The target is a GreA/GreB transcription elongation factor C-terminal domain-containing protein from an unclassified Bacteriovorax.

Target sequence: MDKSLIIDKIVQGIDTEVTMAGDEATKGALLSEKDMYEEISLDDKSGKVQIGSVVRLNYNGKINTYFLAPSGMGNIMKVGNEAVVVISVFSTLGDAILQSEKGDEVVIDMRGQERKYLVEEII

Starting nanobody, numbered sequentially along the chain: EVQLVESGGGLVQPGGSLRLSCAASDYTPSINPMGWYRQAPGKGREFVAAISSLGLKRYADSVKGRFTISRDNSKNTVYLQMNSLRAEDTAVYYCAAYGLLGGVADYWGQGTQVTVSS

Folding the sequences together gives this model.
């Protein structure tokens, strides 16, 4: 999984939005968001989920791949032959997996219903 | 059901301060992310601030240095301290809870009016 390609695609999308922005406040907000992605460290050796991590989660026997981002919306991008869900560190799932390690079981509570995710892989 | 109740709005002079509160039920701010948004007349809702369960904070550029988001775990309450208020901060302020994957928040409070006027 090439994490720099994920970031480059997101930044390119933001650059396009900057070109289309109709006022300086909107342009400023987009440039601030771009800076958050450009500041992501790709040299994380902690073994823990960080902003910029690619994480494979097992939910009810199904494995999905996520990119933990400073501003995601759950949108899906294709990286090579793999679908990657871009999630925000401020989402319920993104918040819950932050700092987790491979093999951890992450439990979230959605309206009284538990969801259990197993951290299968951190890239 | 997630329920969010905002309070602390009011009329304030430019340069003044207000502290907004958001009490949450069926959503635990100490282990879940929360945010603040605002809506001025005739405009869409805009992001103001967010706080993660680990204390990571994000602010809109227009409020950086003036507003501070925080939480009180003992009260299931998130706060927005607003200092150096300006006329352009006049809006209905909404507390928000994020959904599973992020994006625009899934749950909103009723809003509290903040008016900055001399």
């Amino acid at each position: 999984m090439d994490k720099s390609l994920i970031i480059d695609k997101i930044v390119q999308g933001i650059d396009t939005e900057v070109t289309m922005a109709g006022d300086e406040a909107t342009k400023g907000a987009l440039l601030s968001e771009k800076d958050m992605y450009e500041e992501i460290s790709l040299d994380d050796k902690s073994g823990k989920v960080q902003i910029g991590s690619v994480v494979r989660l097992n939910y009810n026997g199904k494995i999905n791949t996520y990119f933990l981002a400073p501003s995601g919306m759950g949108n899906i991008m294709k990286v090579g032959n793999e679908a990657v869900v871009v999630i925000s560190v401020f989402s319920t799932l993104g918040d819950a997996i932050l700092q987790s390690e491979k093999g951890d079981e992450v439990v979230i509570d959605m309206r009284g219903q538990e969801r259990k995710y197993l951290v299968e892989e951190i890239i | 059901e997630v329920q969010l109740v905002e309070s602390g709005g009011g009329l304030v002079q430019p340069g003044g301060s207000l502290r907004l509160s958001c009490a949450a039920s069926d959503y635990t701010p100490s282990i879940n992310p929360m945010g603040w948004y605002r809506q001025a007349p005739g405009k869409g809702r805009e992001f103001v601030a967010a706080i993660s369960s680990l204390g990571l904070k994000r602010y809109a550029d227009s409020v950086k240095g003036r507003f501070t988001i925080s939480r009180d775990n003992s009260k299931n309450t998130v706060y927005l301290q607003m200092n150096s208020l300006r006329a352009e901060d006049t809006a209905v302020y909404y507390c928000a809870a994020y959904g599973l994957l992020g994006g625009v928040a899934d749950y909103w409070g009723q809003g509290t009016q903040v008016t900055v006027s001399s």

Every structure and binding outcome here is a computed prediction, not a measurement.

## Variant 1: position 103

The binder is altered by p.Gly103Met, and its predicted grip on the target loosens. In CDR3, Gly103 forms a backbone-to-backbone hydrogen bond with Gly72 in a target loop. Methionine leaves no reliable bound structure, perhaps because this close approach depends on glycine's small size or flexibility.

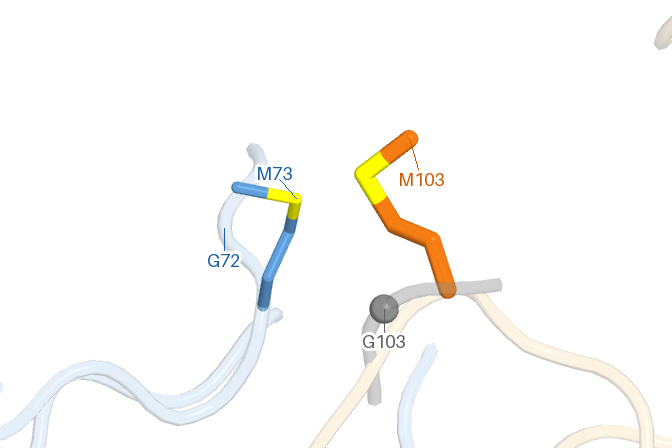
The p.Gly103Met change near target Gly72 and Met73, with the old side chain gray, the new one orange and target residues blue. Dashes in these pictures mark polar contacts in a single prediction; the text goes by what most predictions agree on, which may be fewer bonds.

## Variant 2: position 52

The predicted effect of p.Ser52Lys on binding is strongly detrimental. Ser52 in CDR2 rests against target Phe90, and with lysine the binder cannot be placed confidently. A long, charged side chain probably fits poorly beside that ring. The starting sequence remains the working design.

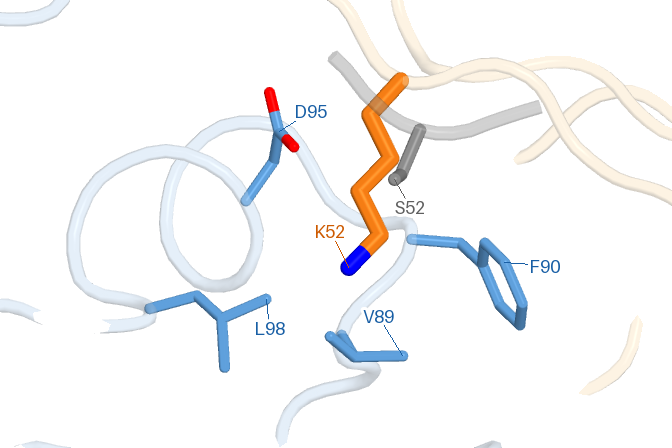
The p.Ser52Lys change with target Val89, Phe90, Asp95 and Leu98.

## Variant 3: position 101

In short, p.Leu101Asp is predicted to be much worse. Leu101 in CDR3 lies against the target's strand residues Gly74 and Ile87. Aspartate yields no dependable complex, plausibly because it brings a charge to a nonpolar patch that cannot compensate for the lost water.

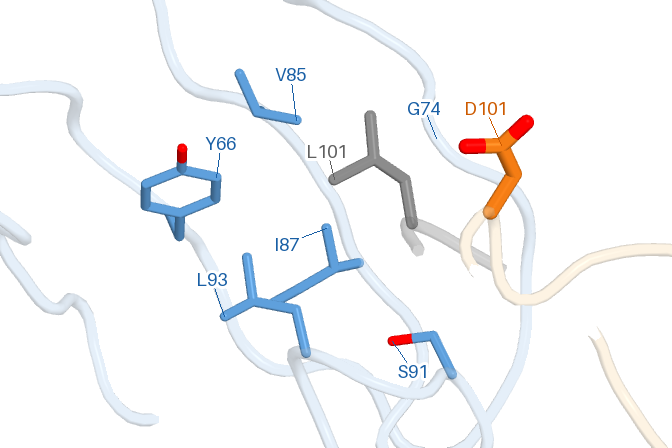
The p.Leu101Asp change with target Tyr66, Gly74, Ile87 and Leu93.

## Variant 4: position 102

Altering the binder by p.Gly102Ser tightens its modelled grip. Gly102 in CDR3 only grazes target Gly72, Met73, Ser88 and Ser91, whereas serine settles against Met73. Binder Leu101 gains a backbone hydrogen bond to target Ser91 and contact with Leu93, and binder Arg58 reaches target Pro70. Serine may steady the loop. This becomes the working design.

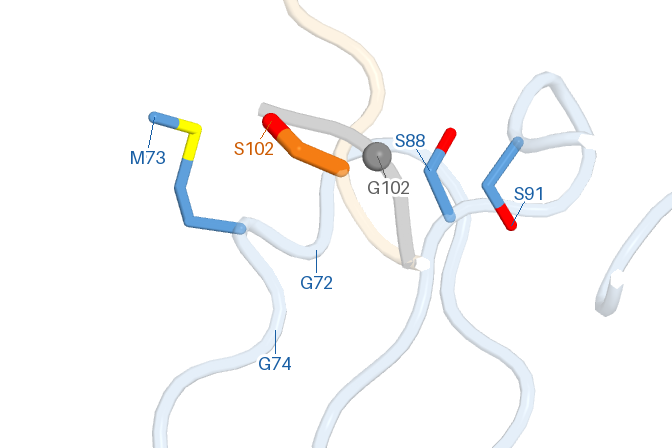
The p.Gly102Ser change with target Gly72, Met73, Ser88 and Ser91.

## Variant 5: position 52

The computed effect of p.Ser52Ala on binding is detrimental. Alanine touches target Phe90 just as serine does, so the contacts do not explain the loss. The missing hydroxyl may matter, although it has no modelled hydrogen bond to the target. Serine stays.

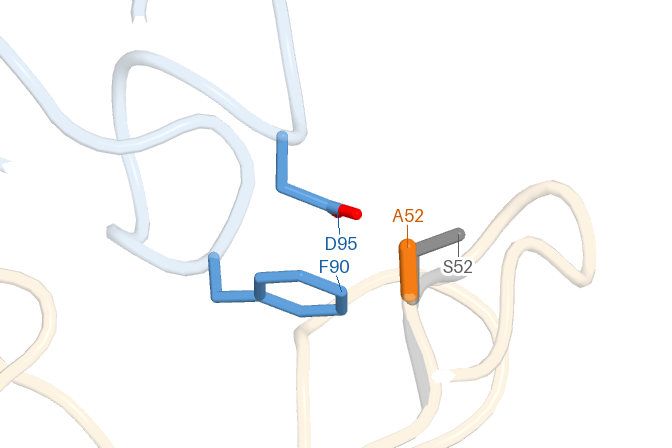
The p.Ser52Ala change with target Phe90 and Asp95.

## Variant 6: position 99

The prediction for p.Gly99Thr, in brief, is much worse. Gly99 in CDR3 uses its backbone to hydrogen-bond with Thr92 in a target helix. With threonine, no trustworthy arrangement emerges. A side chain that branches next to the backbone may obstruct this tight pairing.

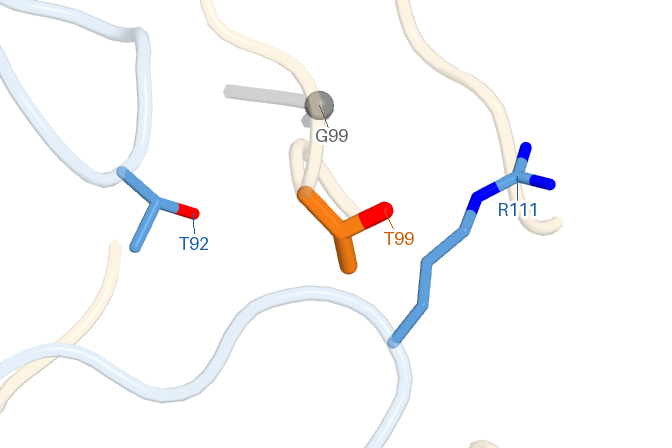
The p.Gly99Thr change with target Thr92 and Arg111.

## Variant 7: position 103

With p.Gly103Leu, the binder's predicted hold weakens sharply. Like methionine, leucine leaves the binding position uncertain, where glycine gives a defined backbone bond to target Gly72. Hydrophobic bulk appears to be a poor substitute, and glycine is retained.

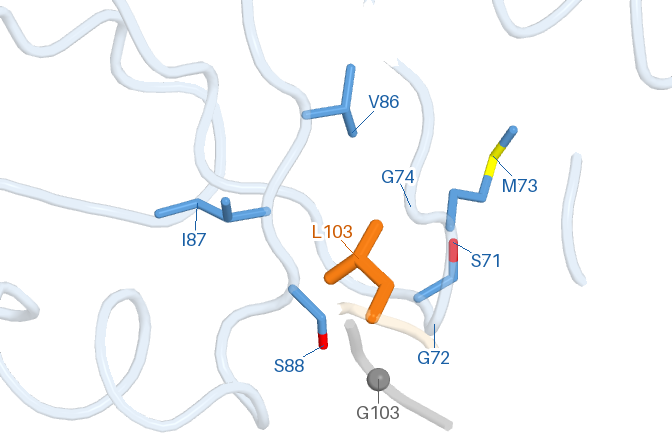
The p.Gly103Leu change with target Ser71, Gly72, Met73 and Ser88.

## Variant 8: position 100

The effect of p.Leu100Tyr on predicted binding is strongly detrimental. Leu100 in CDR3 nestles against target Leu93 and Met110, with backbone hydrogen bonds to Ser91 and Leu93. Tyrosine trades the Ser91 bond for one to Thr92, also touches target Ile108 and hydrogen-bonds to Tyr117.

Elsewhere, binder Arg58 loses target Pro70, and binder Tyr98 loses its backbone bond to Thr92. The larger ring may gain its local contacts by displacing the rest of the binder. Leucine stays.

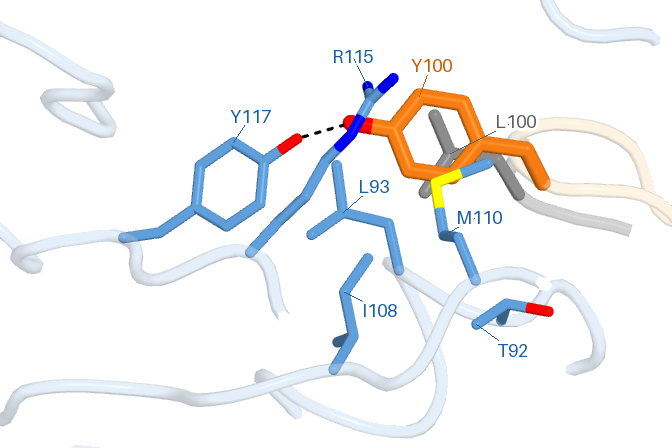
The p.Leu100Tyr change with target Leu93, Ile108, Met110 and Tyr117.

## Variant 9: position 102

Summed up, p.Ser102Thr is predicted to be far worse. Serine sits against target Met73, but threonine gives no credible bound model. It retains the hydroxyl, so its extra methyl is the likely problem, either crowding the site or restricting the loop.

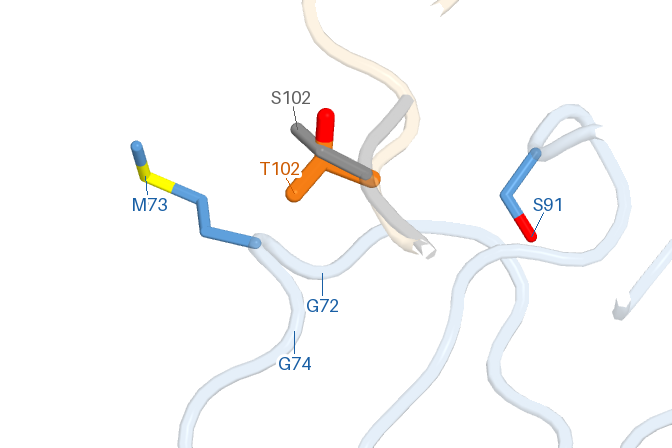
The p.Ser102Thr change with target Gly72, Met73, Gly74 and Ser91.

## Variant 10: position 52

The binder is altered by p.Ser52Thr, and its computed grip tightens. Threonine keeps serine's contact with target Phe90 and adds Val89. Binder Pro33 in CDR1 picks up target Ser91 and Thr92, while binder Leu56 loses Phe90. Given the alanine and lysine results, a compact hydroxyl-bearing residue seems to suit this site, with the methyl adding nonpolar contact. Thr52 joins Ser102 in the working design.

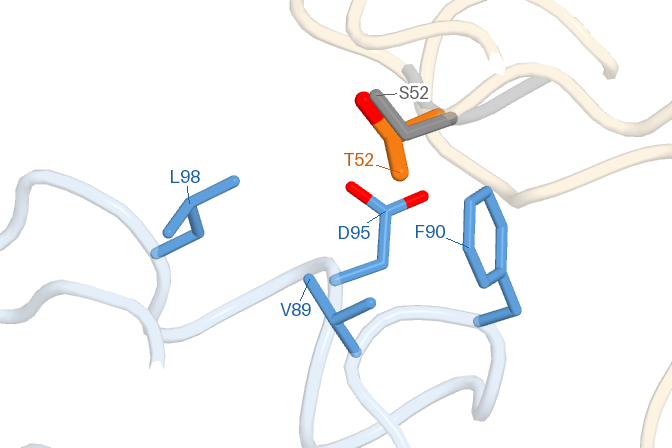
The p.Ser52Thr change with target Val89, Phe90, Asp95 and Leu98.

## Variant 11: position 99

The modelled effect of p.Gly99Ile on binding is severely detrimental. Glycine's hydrogen bonds to target Thr92 give way to a glancing contact. Binder Leu100 loses its backbone bonds to target Ser91 and Leu93, and binder Arg58 its bond to the target's Pro70 backbone. Isoleucine branches like threonine and probably pries the backbones apart.

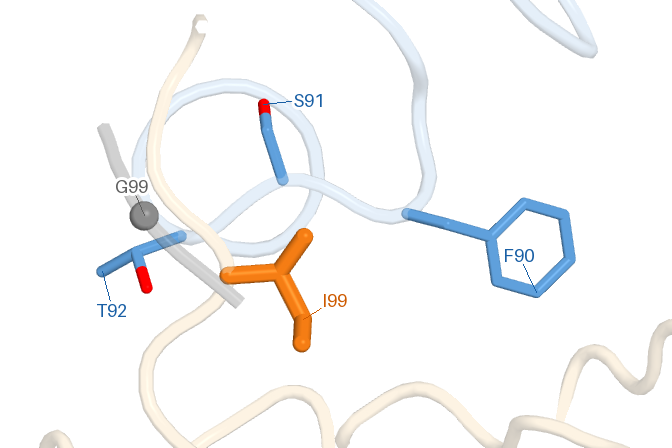
The p.Gly99Ile change with target Phe90, Ser91 and Thr92.

## Variant 12: position 99

In a word, the prediction for p.Gly99Ser is neutral. Serine preserves glycine's bonds to target Thr92, suggesting that a small, unbranched side chain fits. Binder Thr52 gains target Asp95, and binder Leu56 regains Phe90. Target Arg111 hydrogen-bonds to the backbone of binder Tyr98 instead of to Tyr107. With no clear advantage, the working design keeps glycine.

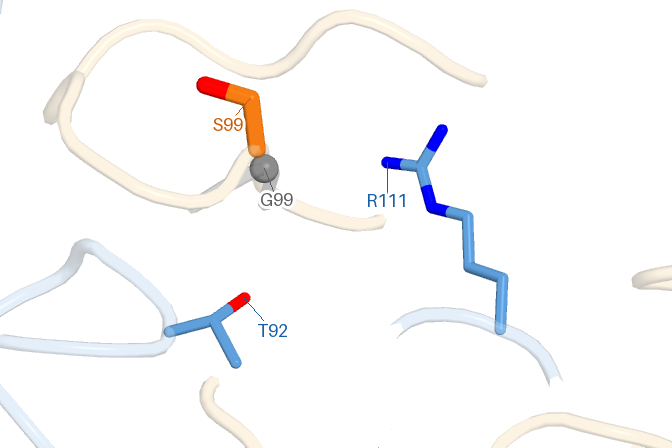
The p.Gly99Ser change with target Thr92 and Arg111.

## Variant 13: position 103

Introducing p.Gly103Thr loosens the predicted grip. Threonine touches target Phe90 but gives up glycine's bond to Gly72. Binder Leu56 also gains Phe90, while binder Tyr98 loses it, and binder Leu101 loses its backbone bonds to target Ser88 and Ser91. The cost appears to spread along CDR3.

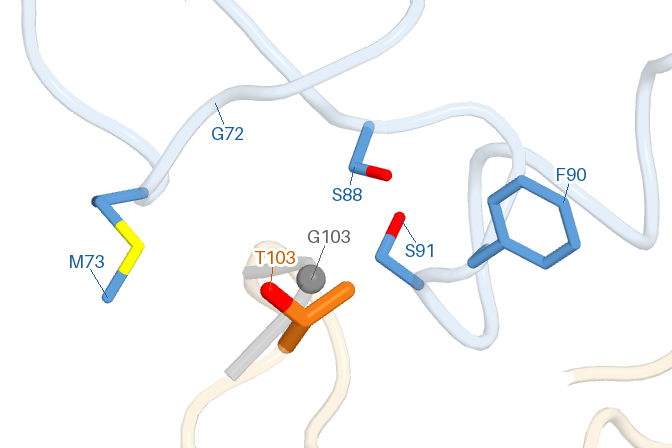
The p.Gly103Thr change with target Gly72, Ser88, Phe90 and Ser91.

## Variant 14: position 103

The expected effect of p.Gly103Pro on binding is very unfavorable. Proline meets target Met73 and Ser88, but the Gly72 bond disappears. Binder Pro33, Tyr98 and Leu101 lose target Ser91, Phe90 and Gly74, respectively. Proline's rigid ring and lack of an amide hydrogen could both disturb the loop's fit.

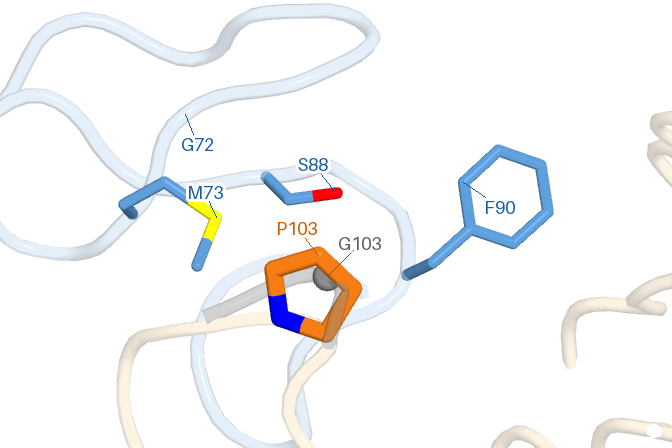
The p.Gly103Pro change with target Gly72, Met73, Ser88 and Phe90.

## Variant 15: position 103

For p.Gly103Trp, the one-word prediction is worse. Tryptophan keeps the backbone bond to target Gly72 and adds contacts with Ser71, Ser88 and Phe90, while binder Leu100 gains a backbone bond to target Thr92. These contacts do not account for the decline. Since retaining the Gly72 bond is insufficient, glycine's conformational freedom may be what matters, and Gly103 stays.

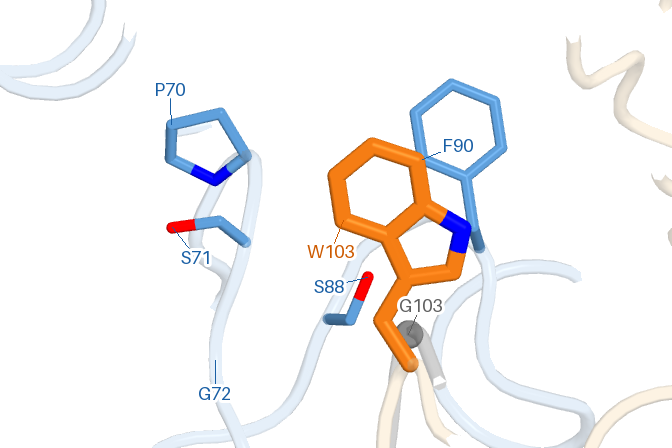
The p.Gly103Trp change with target Ser71, Gly72, Ser88 and Phe90.

## Variant 16: position 101

The binder is altered by p.Leu101Phe, which strengthens its predicted hold. Phenylalanine keeps leucine's contacts with target Gly74, Ile87 and Leu93 and its backbone bonds to Ser88 and Ser91, while also reaching Tyr66. Binder Thr52 gains target Asp95 and binder Leu56 gains Phe90, though binder Tyr107 loses its bond to target Arg111. The ring probably fills the nonpolar patch that disfavors aspartate. Phe101 enters the working design.

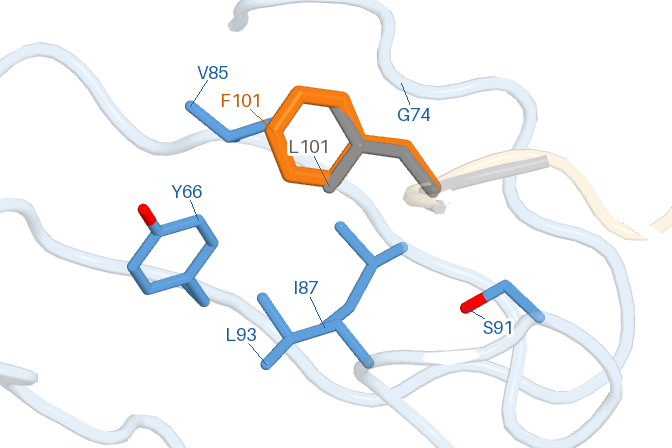
The p.Leu101Phe change with target Tyr66, Gly74, Ile87 and Leu93.

## Variant 17: position 32

The predicted effect of p.Asn32Gln on binding is unfavorable. Asn32 in CDR1 only brushes target Thr92 and Asp95, while the longer glutamine leans on Thr92. That closer contact offers no explanation for the loss, and asparagine is kept.

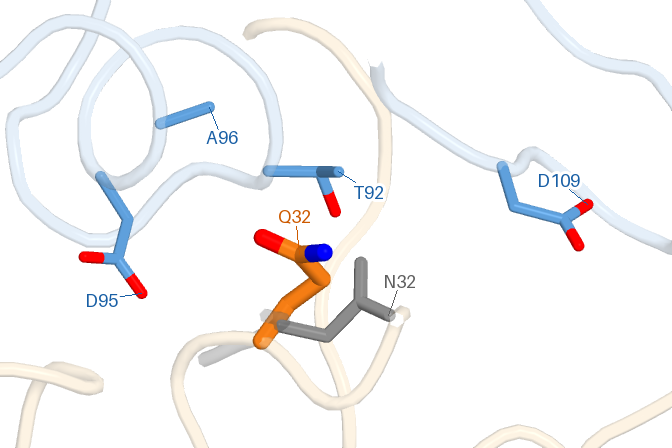
The p.Asn32Gln change with target Thr92, Asp95, Ala96 and Asp109.

## The resulting design

The best design carries p.Ser52Thr + p.Leu101Phe + p.Gly102Ser. It is predicted to bind far better than the starting nanobody, with a confidently modelled interface.

Final sequence: EVQLVESGGGLVQPGGSLRLSCAASDYTPSINPMGWYRQAPGKGREFVAAITSLGLKRYADSVKGRFTISRDNSKNTVYLQMNSLRAEDTAVYYCAAYGLFSGVADYWGQGTQVTVSS

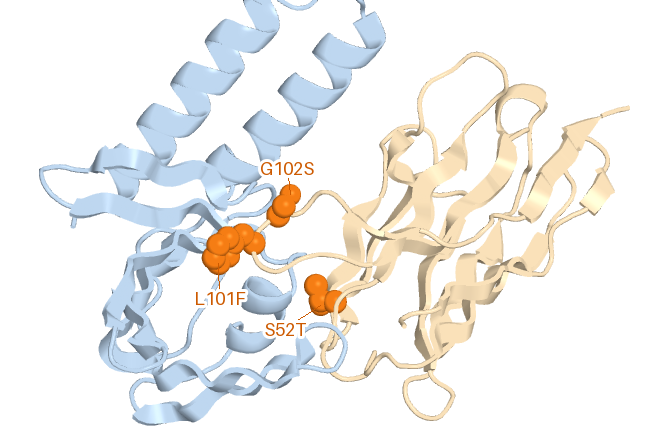
The final complex, with the target pale blue, the binder pale orange and side chains that differ from the start as orange spheres.

## What this target wants

The predictions favor a CDR3 whose backbone lies close against the target, hydrogen-bonding to Gly72, Ser88 and the stretch from Ser91 to Leu93. That calls for glycine or serine at binder position 99, serine at 102 and glycine at 103. Hydrophobic bulk belongs between them: leucine at 100 against target Leu93 and Met110, and phenylalanine at 101 against target Tyr66, Gly74, Ile87 and Leu93.

Target Phe90 is the other center of contact, surrounded by binder Pro33, Ala50, Thr52, Leu56 and Arg58, with threonine the preferred residue tried at 52. The final model also has binder Ser53 hydrogen-bonded to target Asp95, and a salt bridge from binder Asp106 to target Arg111, although neither binder position is varied here.

The predictions argue against branching next to the backbone at 99 or 102, every replacement tried at 103, tyrosine at 100, aspartate at 101, lysine or alanine at 52, and glutamine at 32. Extra contacts appear most useful when they leave the backbone pairing of CDR3 intact, and even then they do not guarantee a predicted gain.